A threonine in a surface loop of the negative transcriptional regulator from an unclassified Sphingomonas marks the site studied here. In the starting model, a 64-residue minibinder gathers its own loop and the start of its third helix around this residue, while its second and third helices lie against a nearby target helix. All structures and effects on binding are computed rather than measured, so they may be mistaken.

The target sequence: MHPDRVFRMADDAARTFVRDEGFGVLFVGTPDGPRAAQVPVVTTADGALRFHVARTNAVTAHLEGATVLFVVQGPHAYISPRWCEAGPDEVPTWNYLSVEVEGAAHGIDRAALREQIDALAATYERAPQWSIDQIDPHKAEAMLDAIAGFELVPTALRGTAKLNQNKPAEVRARVTAALGDHPLAPWIQAA

The starting binder: GEDYTAEELIELFIEENDVSDEDAEEMWQFFDFLSDNQDGDEEYDEEELLEVLKKFLEVLVDDQ

This is the structural model for those sequences.
């Protein structure tokens, strides 16, 4: 997380960002070094993150009871000092959105795994297109047995929105214009 | 032992278990499902791979 408070996301904004993005990189320490998995997540009503990984993923054996880091990376861009028009000594920077969620991971039961899968389908399918109930029940059982569900209970939430908040509004307007259709532009404009 | 790729392990599994051509096609479709869920870490846990393949084959055989 960026140390300057001007770039800190309020916790509610960071939680909303994680829920709305719904996808990130899960990092876990192993004896052979850190490992990463890219996973979609579903946020529970009490703010935990649910995900699943293949049993065959080497990371899976390290998750139960581990402290993990889940990172949602938003838009990011190089910001040219020439766009800022604030003098010849200006230097380049990167603007970005990022949320770090840290906490313990614990396995969830089959019913909770099924719920997580259903919630992902409800979010991304145009209803009603796909449901696990369409698959042969015995094959579906074997597929569910081949994945492991987990829940991350957050103990820290660290959101960064580095969006030129330390600059005058006219500088943000010039940067927004220079970025054009870049996904970060509306974020900087609203900063 | 030897370092087998996941594809080599599946080929050996099919051969060693005398899997029919029809069931072998289903086993490869099941591998596609496993591959789709193998995000981030490119290495398979070989013991877990063989276990999930065994369970899936049991489903195919029991349905015939």

The threonine is T56, flanked by R55 and N57, and the target helix presents H138, K139, M143 and A146. Each round makes its swaps in the parent, the best design up to that point.

The first round tries E26K in the binder's second helix, where the glutamate forms a salt bridge with target K139. The modelled interaction gets much weaker, and the starting design remains the parent. The variant cannot be placed reliably on the target, so its contacts are unknown. Turning an attractive pair into two neighbouring positive charges is the likely cause.

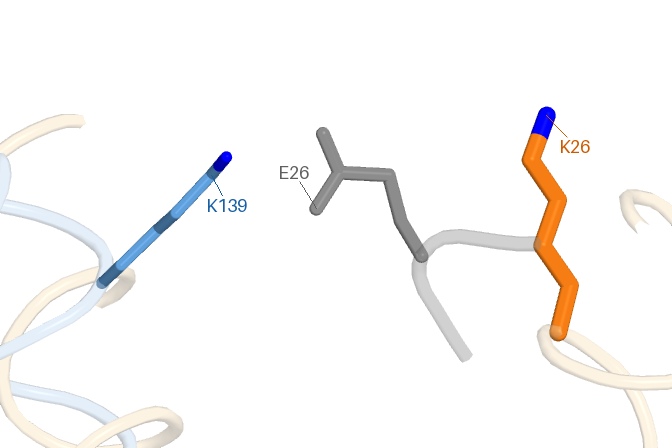
E26K near target K139, with the variant laid onto the parent's pose, the old side chain in gray, the new one in orange and the target residue in blue. In every panel, a dashed line is a polar contact in that particular model; some don't hold up in repeat predictions, and the text doesn't count them.

E48V, in the third helix, replaces a glutamate that lies against target R55 and T56 and pairs with the arginine's charge. The modelled interaction gets stronger, making this variant the parent. Valine gives up the salt bridge but still rests on both residues. This suggests that the position values compact packing over charge, perhaps because a carboxylate is costly to withdraw from water.

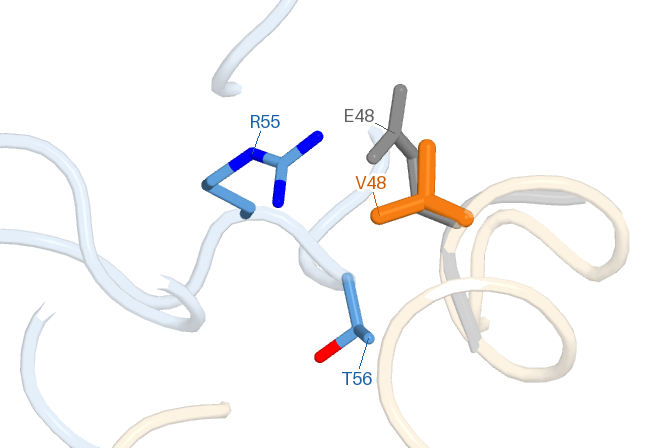
E48V beside target R55 and T56.

Round three makes F30I, exchanging a second-helix ring that covers target M143 and A146. The result is a weaker modelled interaction, and the swap is dropped. Isoleucine reaches only M143, and a new contact between binder L34 and target T56 does not compensate. The broader phenylalanine probably spans this nonpolar patch better.

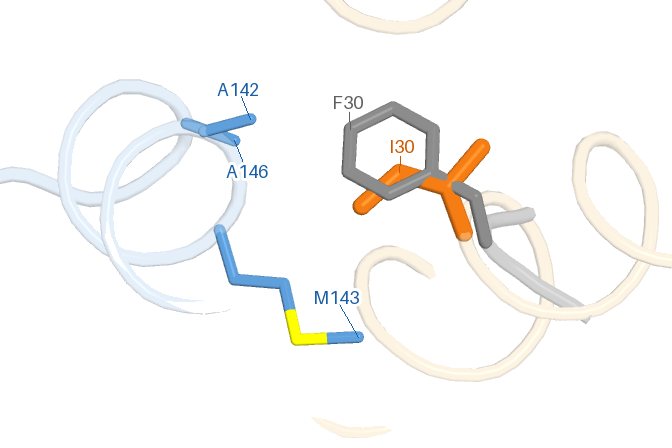
F30I with target A142, M143 and A146.

D39G/D63Q alters two separate regions. In the binder's loop, D39 makes a backbone hydrogen bond to target N57, while in the third helix D63 sits near the like charge of target D136. Together the swaps make the modelled interaction much stronger, and both are carried forward. G39 now bonds backbone to backbone with target Q38, and the binder's own Q38 gains a backbone bond to N57, although binder D45 stops leaning on T56. Q63 forms a hydrogen bond with D136. Glycine may let the loop settle differently, and the neutral amide may relieve repulsion, but their shares cannot be separated.

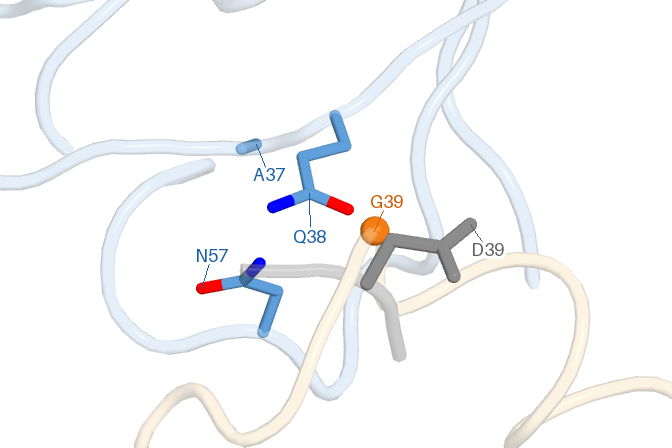
D39G among target A37, Q38 and N57.

In this parent, E51 of the third helix forms a salt bridge with target R55. With E51W the modelled interaction weakens, so the glutamate stays. Tryptophan merely grazes target D145, apparently trading a useful charge pair for a large ring with little to rest on.

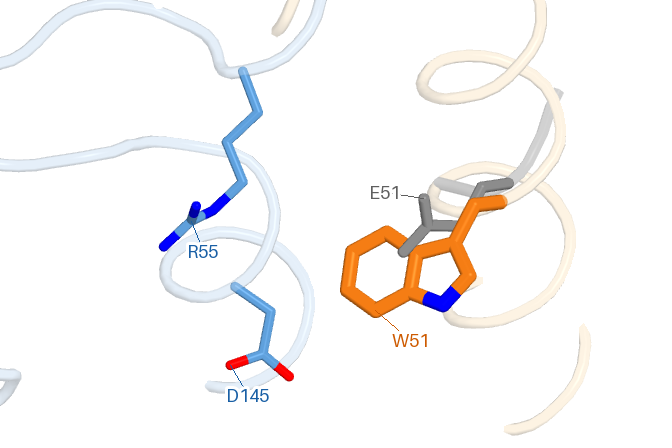
E51W with target R55 and D145.

V48T puts a hydroxyl in place of one methyl on the valine lying against target R55 and T56. The modelled interaction is essentially unchanged, and the parent keeps valine. Threonine touches the same residues with a similar branched outline, which suggests that shape counts for more here than a strictly nonpolar surface.

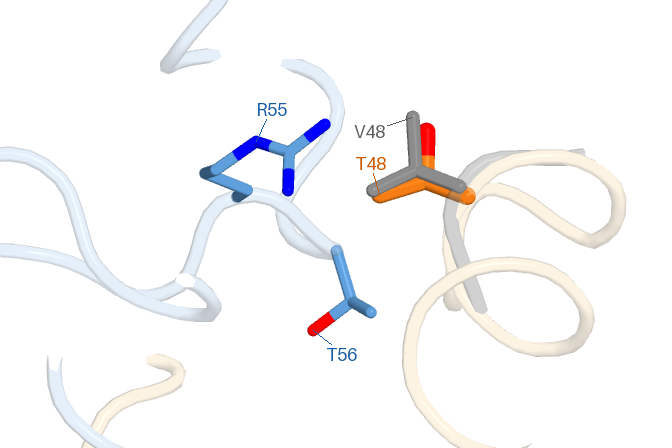
V48T beside target R55 and T56.

Round seven combines D45E/E51V. Binder D45 shares a backbone hydrogen bond with target T56, and E51 pairs with target R55. A much weaker modelled interaction follows, and neither swap is kept. E45 preserves the backbone bond, but V51 has no lasting contact with the target. The binder's loop also loosens: G39 and E43 lose their backbone bonds to target Q38 and A58, respectively, and binder Q38 no longer packs against T56. Losing the R55 salt bridge plausibly contributes, as with E51W, though the longer side chain at position 45 could also disturb the loop.

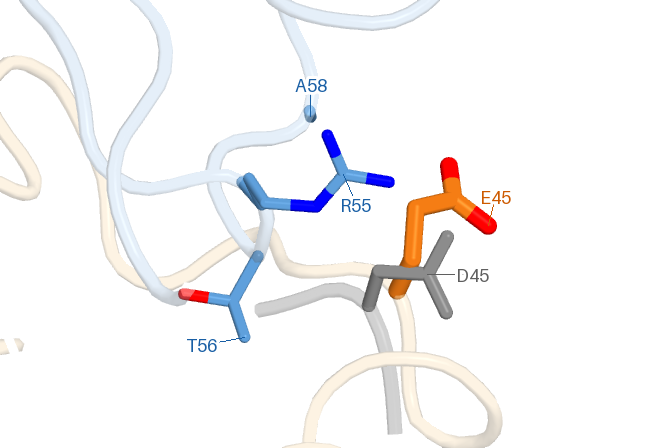
D45E near target R55, T56 and A58.

Next comes N37S/L60N. N37, in the binder's second helix, hydrogen bonds to target H52, shares a backbone bond with A54 and nestles against A54 and I147. L60, in the third helix, only brushes target K139. The modelled interaction gets far weaker, leaving the parent as it is. Serine retains the A54 contacts but loses H52 and I147, and N60 skims H138 and K139. Binder F56 and V59 come away from K139, while F30 and Q63 pick up target A142 and H138. Serine may be too short to do the asparagine's work, but removing the leucine could also unsettle the third helix.

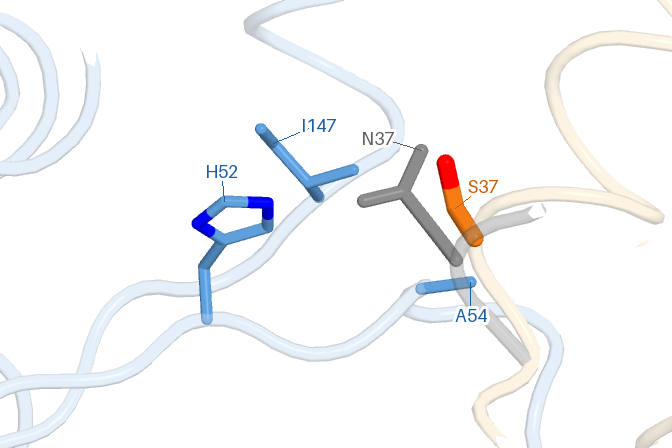
N37S with target H52, A54 and I147.

E43D/V48A shortens two binder side chains. E43, in the loop, rests on target A58 and bonds to its backbone, while V48 covers target R55 and T56. The pair weakens the modelled interaction and is set aside. D43 keeps the backbone bond and gains a salt bridge with target R35, but stops packing against A58. Alanine hardly reaches R55 or T56, and binder Y44 loses T56 too. The lost packing seems to outweigh the new charge pair, though this round isolates neither swap.

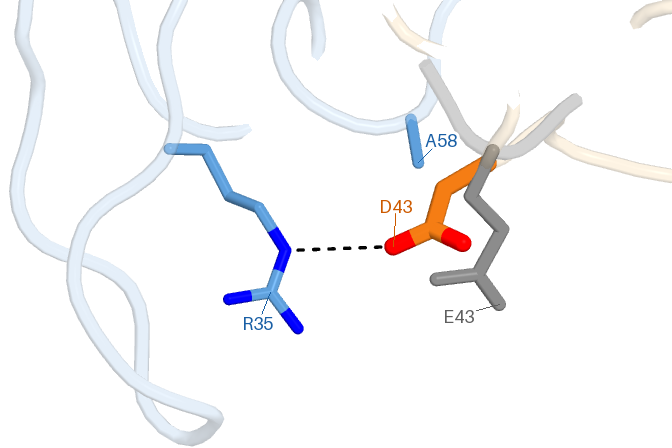
E43D with target R35 and A58.

Round ten makes Q38N/E42T in the loop. Binder Q38 lies against target T56 and N57 and hydrogen bonds to both, whereas E42 has no regular partner on the target. The strength of the modelled interaction stays about level, and the parent is retained. N38 keeps its packing and a backbone bond with N57 but lets go of T56, and T42 remains unengaged. Binder N37 and Y44 also lose packing against target A54 and T56, respectively. The contacts do not explain why these losses cost so little.

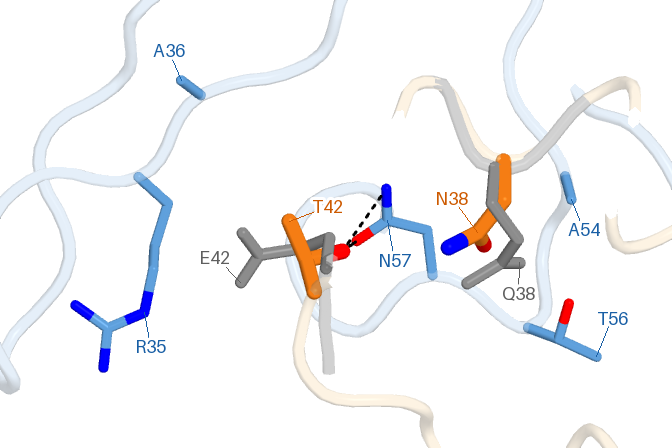
Q38N/E42T with target R35, A36, A54, T56 and N57.

F30V/L60K replaces the ring over target M143 and A146 along with the leucine at the fringe of target K139. Here the modelled interaction becomes much weaker, and both swaps are discarded. No dependable arrangement of the complex emerges. Valine may cover the nonpolar patch poorly, as isoleucine appears to, and the new lysine may repel K139. Either or both could be responsible.

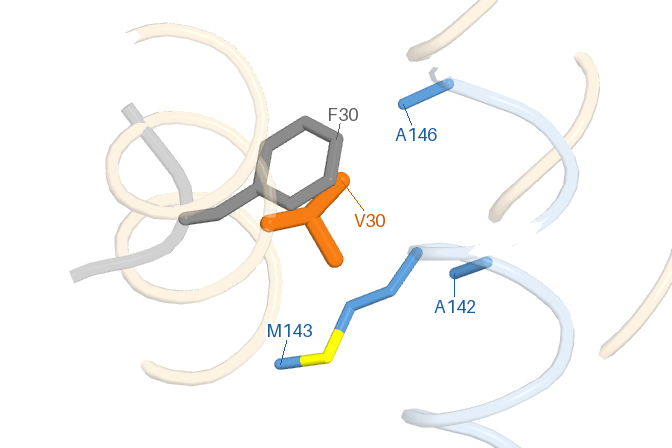
F30V near target A142, M143 and A146.

E26Q/L34Q introduces two glutamines into the second helix, where E26 pairs with target K139 and L34 lightly touches target A54, T56 and A146. The modelled interaction weakens sharply, so the parent stands. Q26 holds K139 by a hydrogen bond instead of a salt bridge. Q34 bonds to the backbone of target M143 and rests on A146. Meanwhile binder N37 gains a backbone bond to target N57 but loses its bonds to H52 and A54 and its contact with I147. Both the missing charge and the disturbance around N37 are plausible causes, which the new hydrogen bonds evidently do not offset.

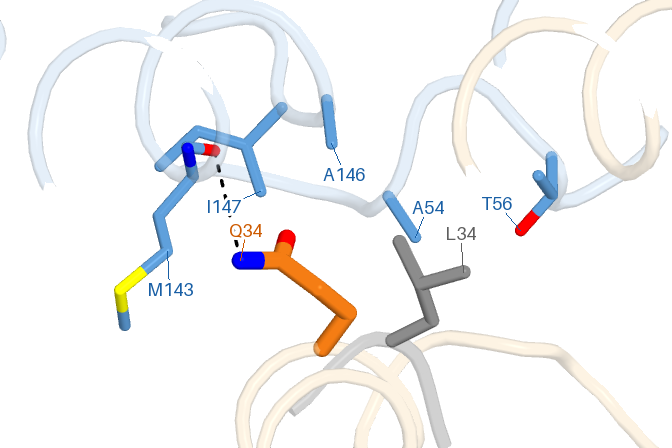
L34Q among target A54, T56, M143, A146 and I147.

F33L concerns another ring of the second helix, this one lying across target M143 and I147. On its own, the swap makes the modelled interaction much weaker, and it is not adopted. Leucine holds only M143. Binder N37 loses its packing against A54 and I147 and leans on H52, while F30 shifts from target A146 to A142 and L34 settles on A146. The ring probably both covers I147 and keeps its binder neighbours in position.

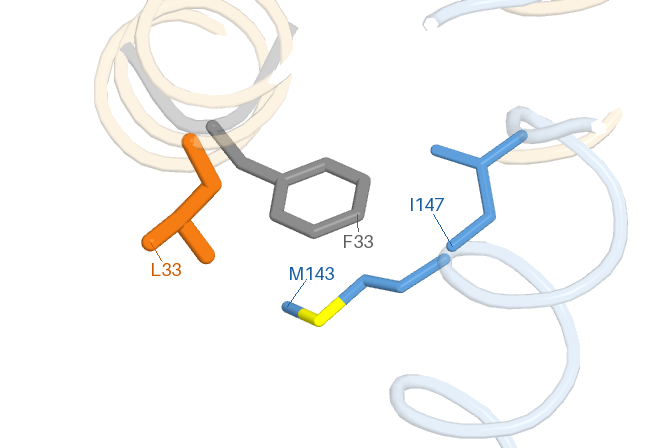
F33L against target M143 and I147.

L9V trims a first-helix leucine that has no persistent contact with the target. No appreciable change appears in the modelled interaction, and leucine is kept. Valine likewise stays clear of the target, which probably explains the tolerance, although binder Y44 does lose its contact with T56.

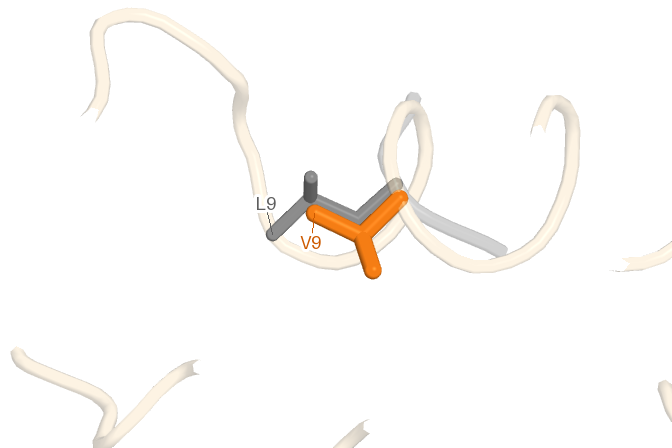
L9V, with no target residue close enough to be drawn.

Round fifteen makes V59Y, at a third-helix valine seated against target H138 and K139. The modelled interaction comes out far weaker, and valine remains. Tyrosine touches both residues and adds target A142, which binder F56 now reaches as well. However, the hydrogen bond from binder Q63 to D136 disappears, as does the backbone bond from binder E43 to A58. The bulky ring may shift the whole binder, gaining local contact at the expense of bonds elsewhere.

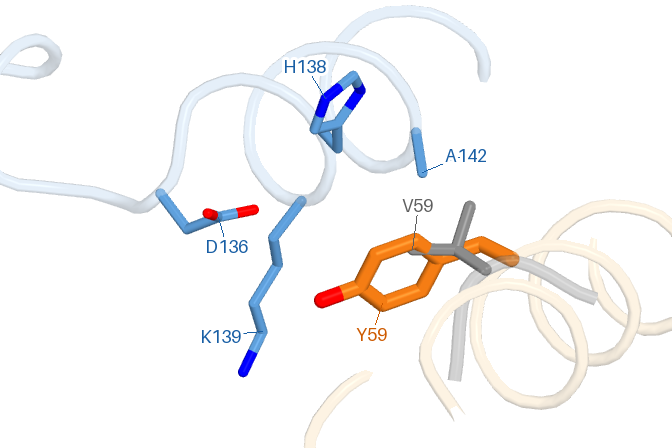
V59Y with target D136, H138, K139 and A142.

D41A removes a carboxylate from the binder's loop, at a position with no stable target contact. The modelled interaction strengthens, and the variant becomes the parent. Alanine makes only glancing contact with target A36 and N57, which hardly accounts for the gain. It may be that the loop approaches the target more easily without an unpaired charge to keep hydrated.

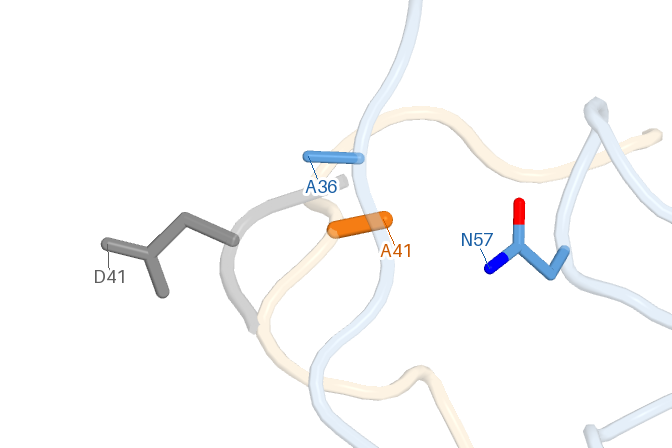
D41A near target A36 and N57.

V48A, now made alone, cuts back the valine resting on target R55 and T56. The modelled interaction gets much weaker, so the parent keeps V48. Alanine holds T56 but loses R55, and renewed packing of binder D45 against T56 does not make up the difference. Given how valine and threonine fare, a lone methyl group seems too small for this space.

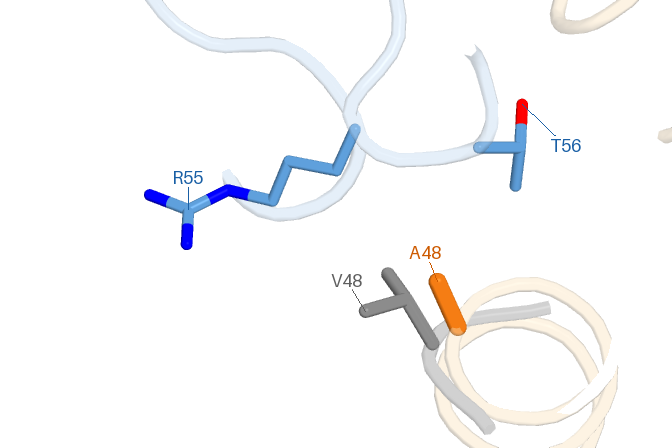
V48A beside target R55 and T56.

The best design overall carries D39G/D41A/E48V/D63Q. Its modelled interaction is much stronger than that of the starting binder, and its interface is predicted with confidence.

Its sequence: GEDYTAEELIELFIEENDVSDEDAEEMWQFFDFLSDNQGGAEEYDEEVLLEVLKKFLEVLVDQQ

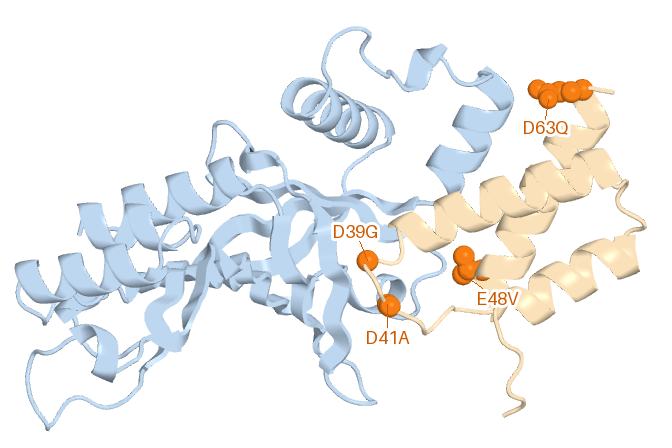
The whole final complex, with the target in pale blue, the binder in pale orange and the side chains that differ from the start as orange spheres.

Against this target, the predictions favor a binder with aromatic rings at positions 30 and 33, covering the nonpolar patch of target M143, A146 and I147. Around that patch they favor glutamates at 26 and 51, paired with target K139 and R55. Position 48 calls for a compact branched side chain, valine or threonine, against target R55 and T56, and position 59 does better with valine than with tyrosine beside target H138 and K139. In the binder's loop, alanine is preferred to aspartate at 41.

Combined swaps give less direct support for asparagine at 37, reaching target H52, A54 and I147, for glycine at 39, bonding to the backbone of target Q38, and for a neutral amide at 63, facing target D136. The predictions disfavor a positive charge opposite K139, smaller replacements for the two rings, alanine at 48, and bulky residues that win local contacts while breaking established salt bridges or hydrogen bonds.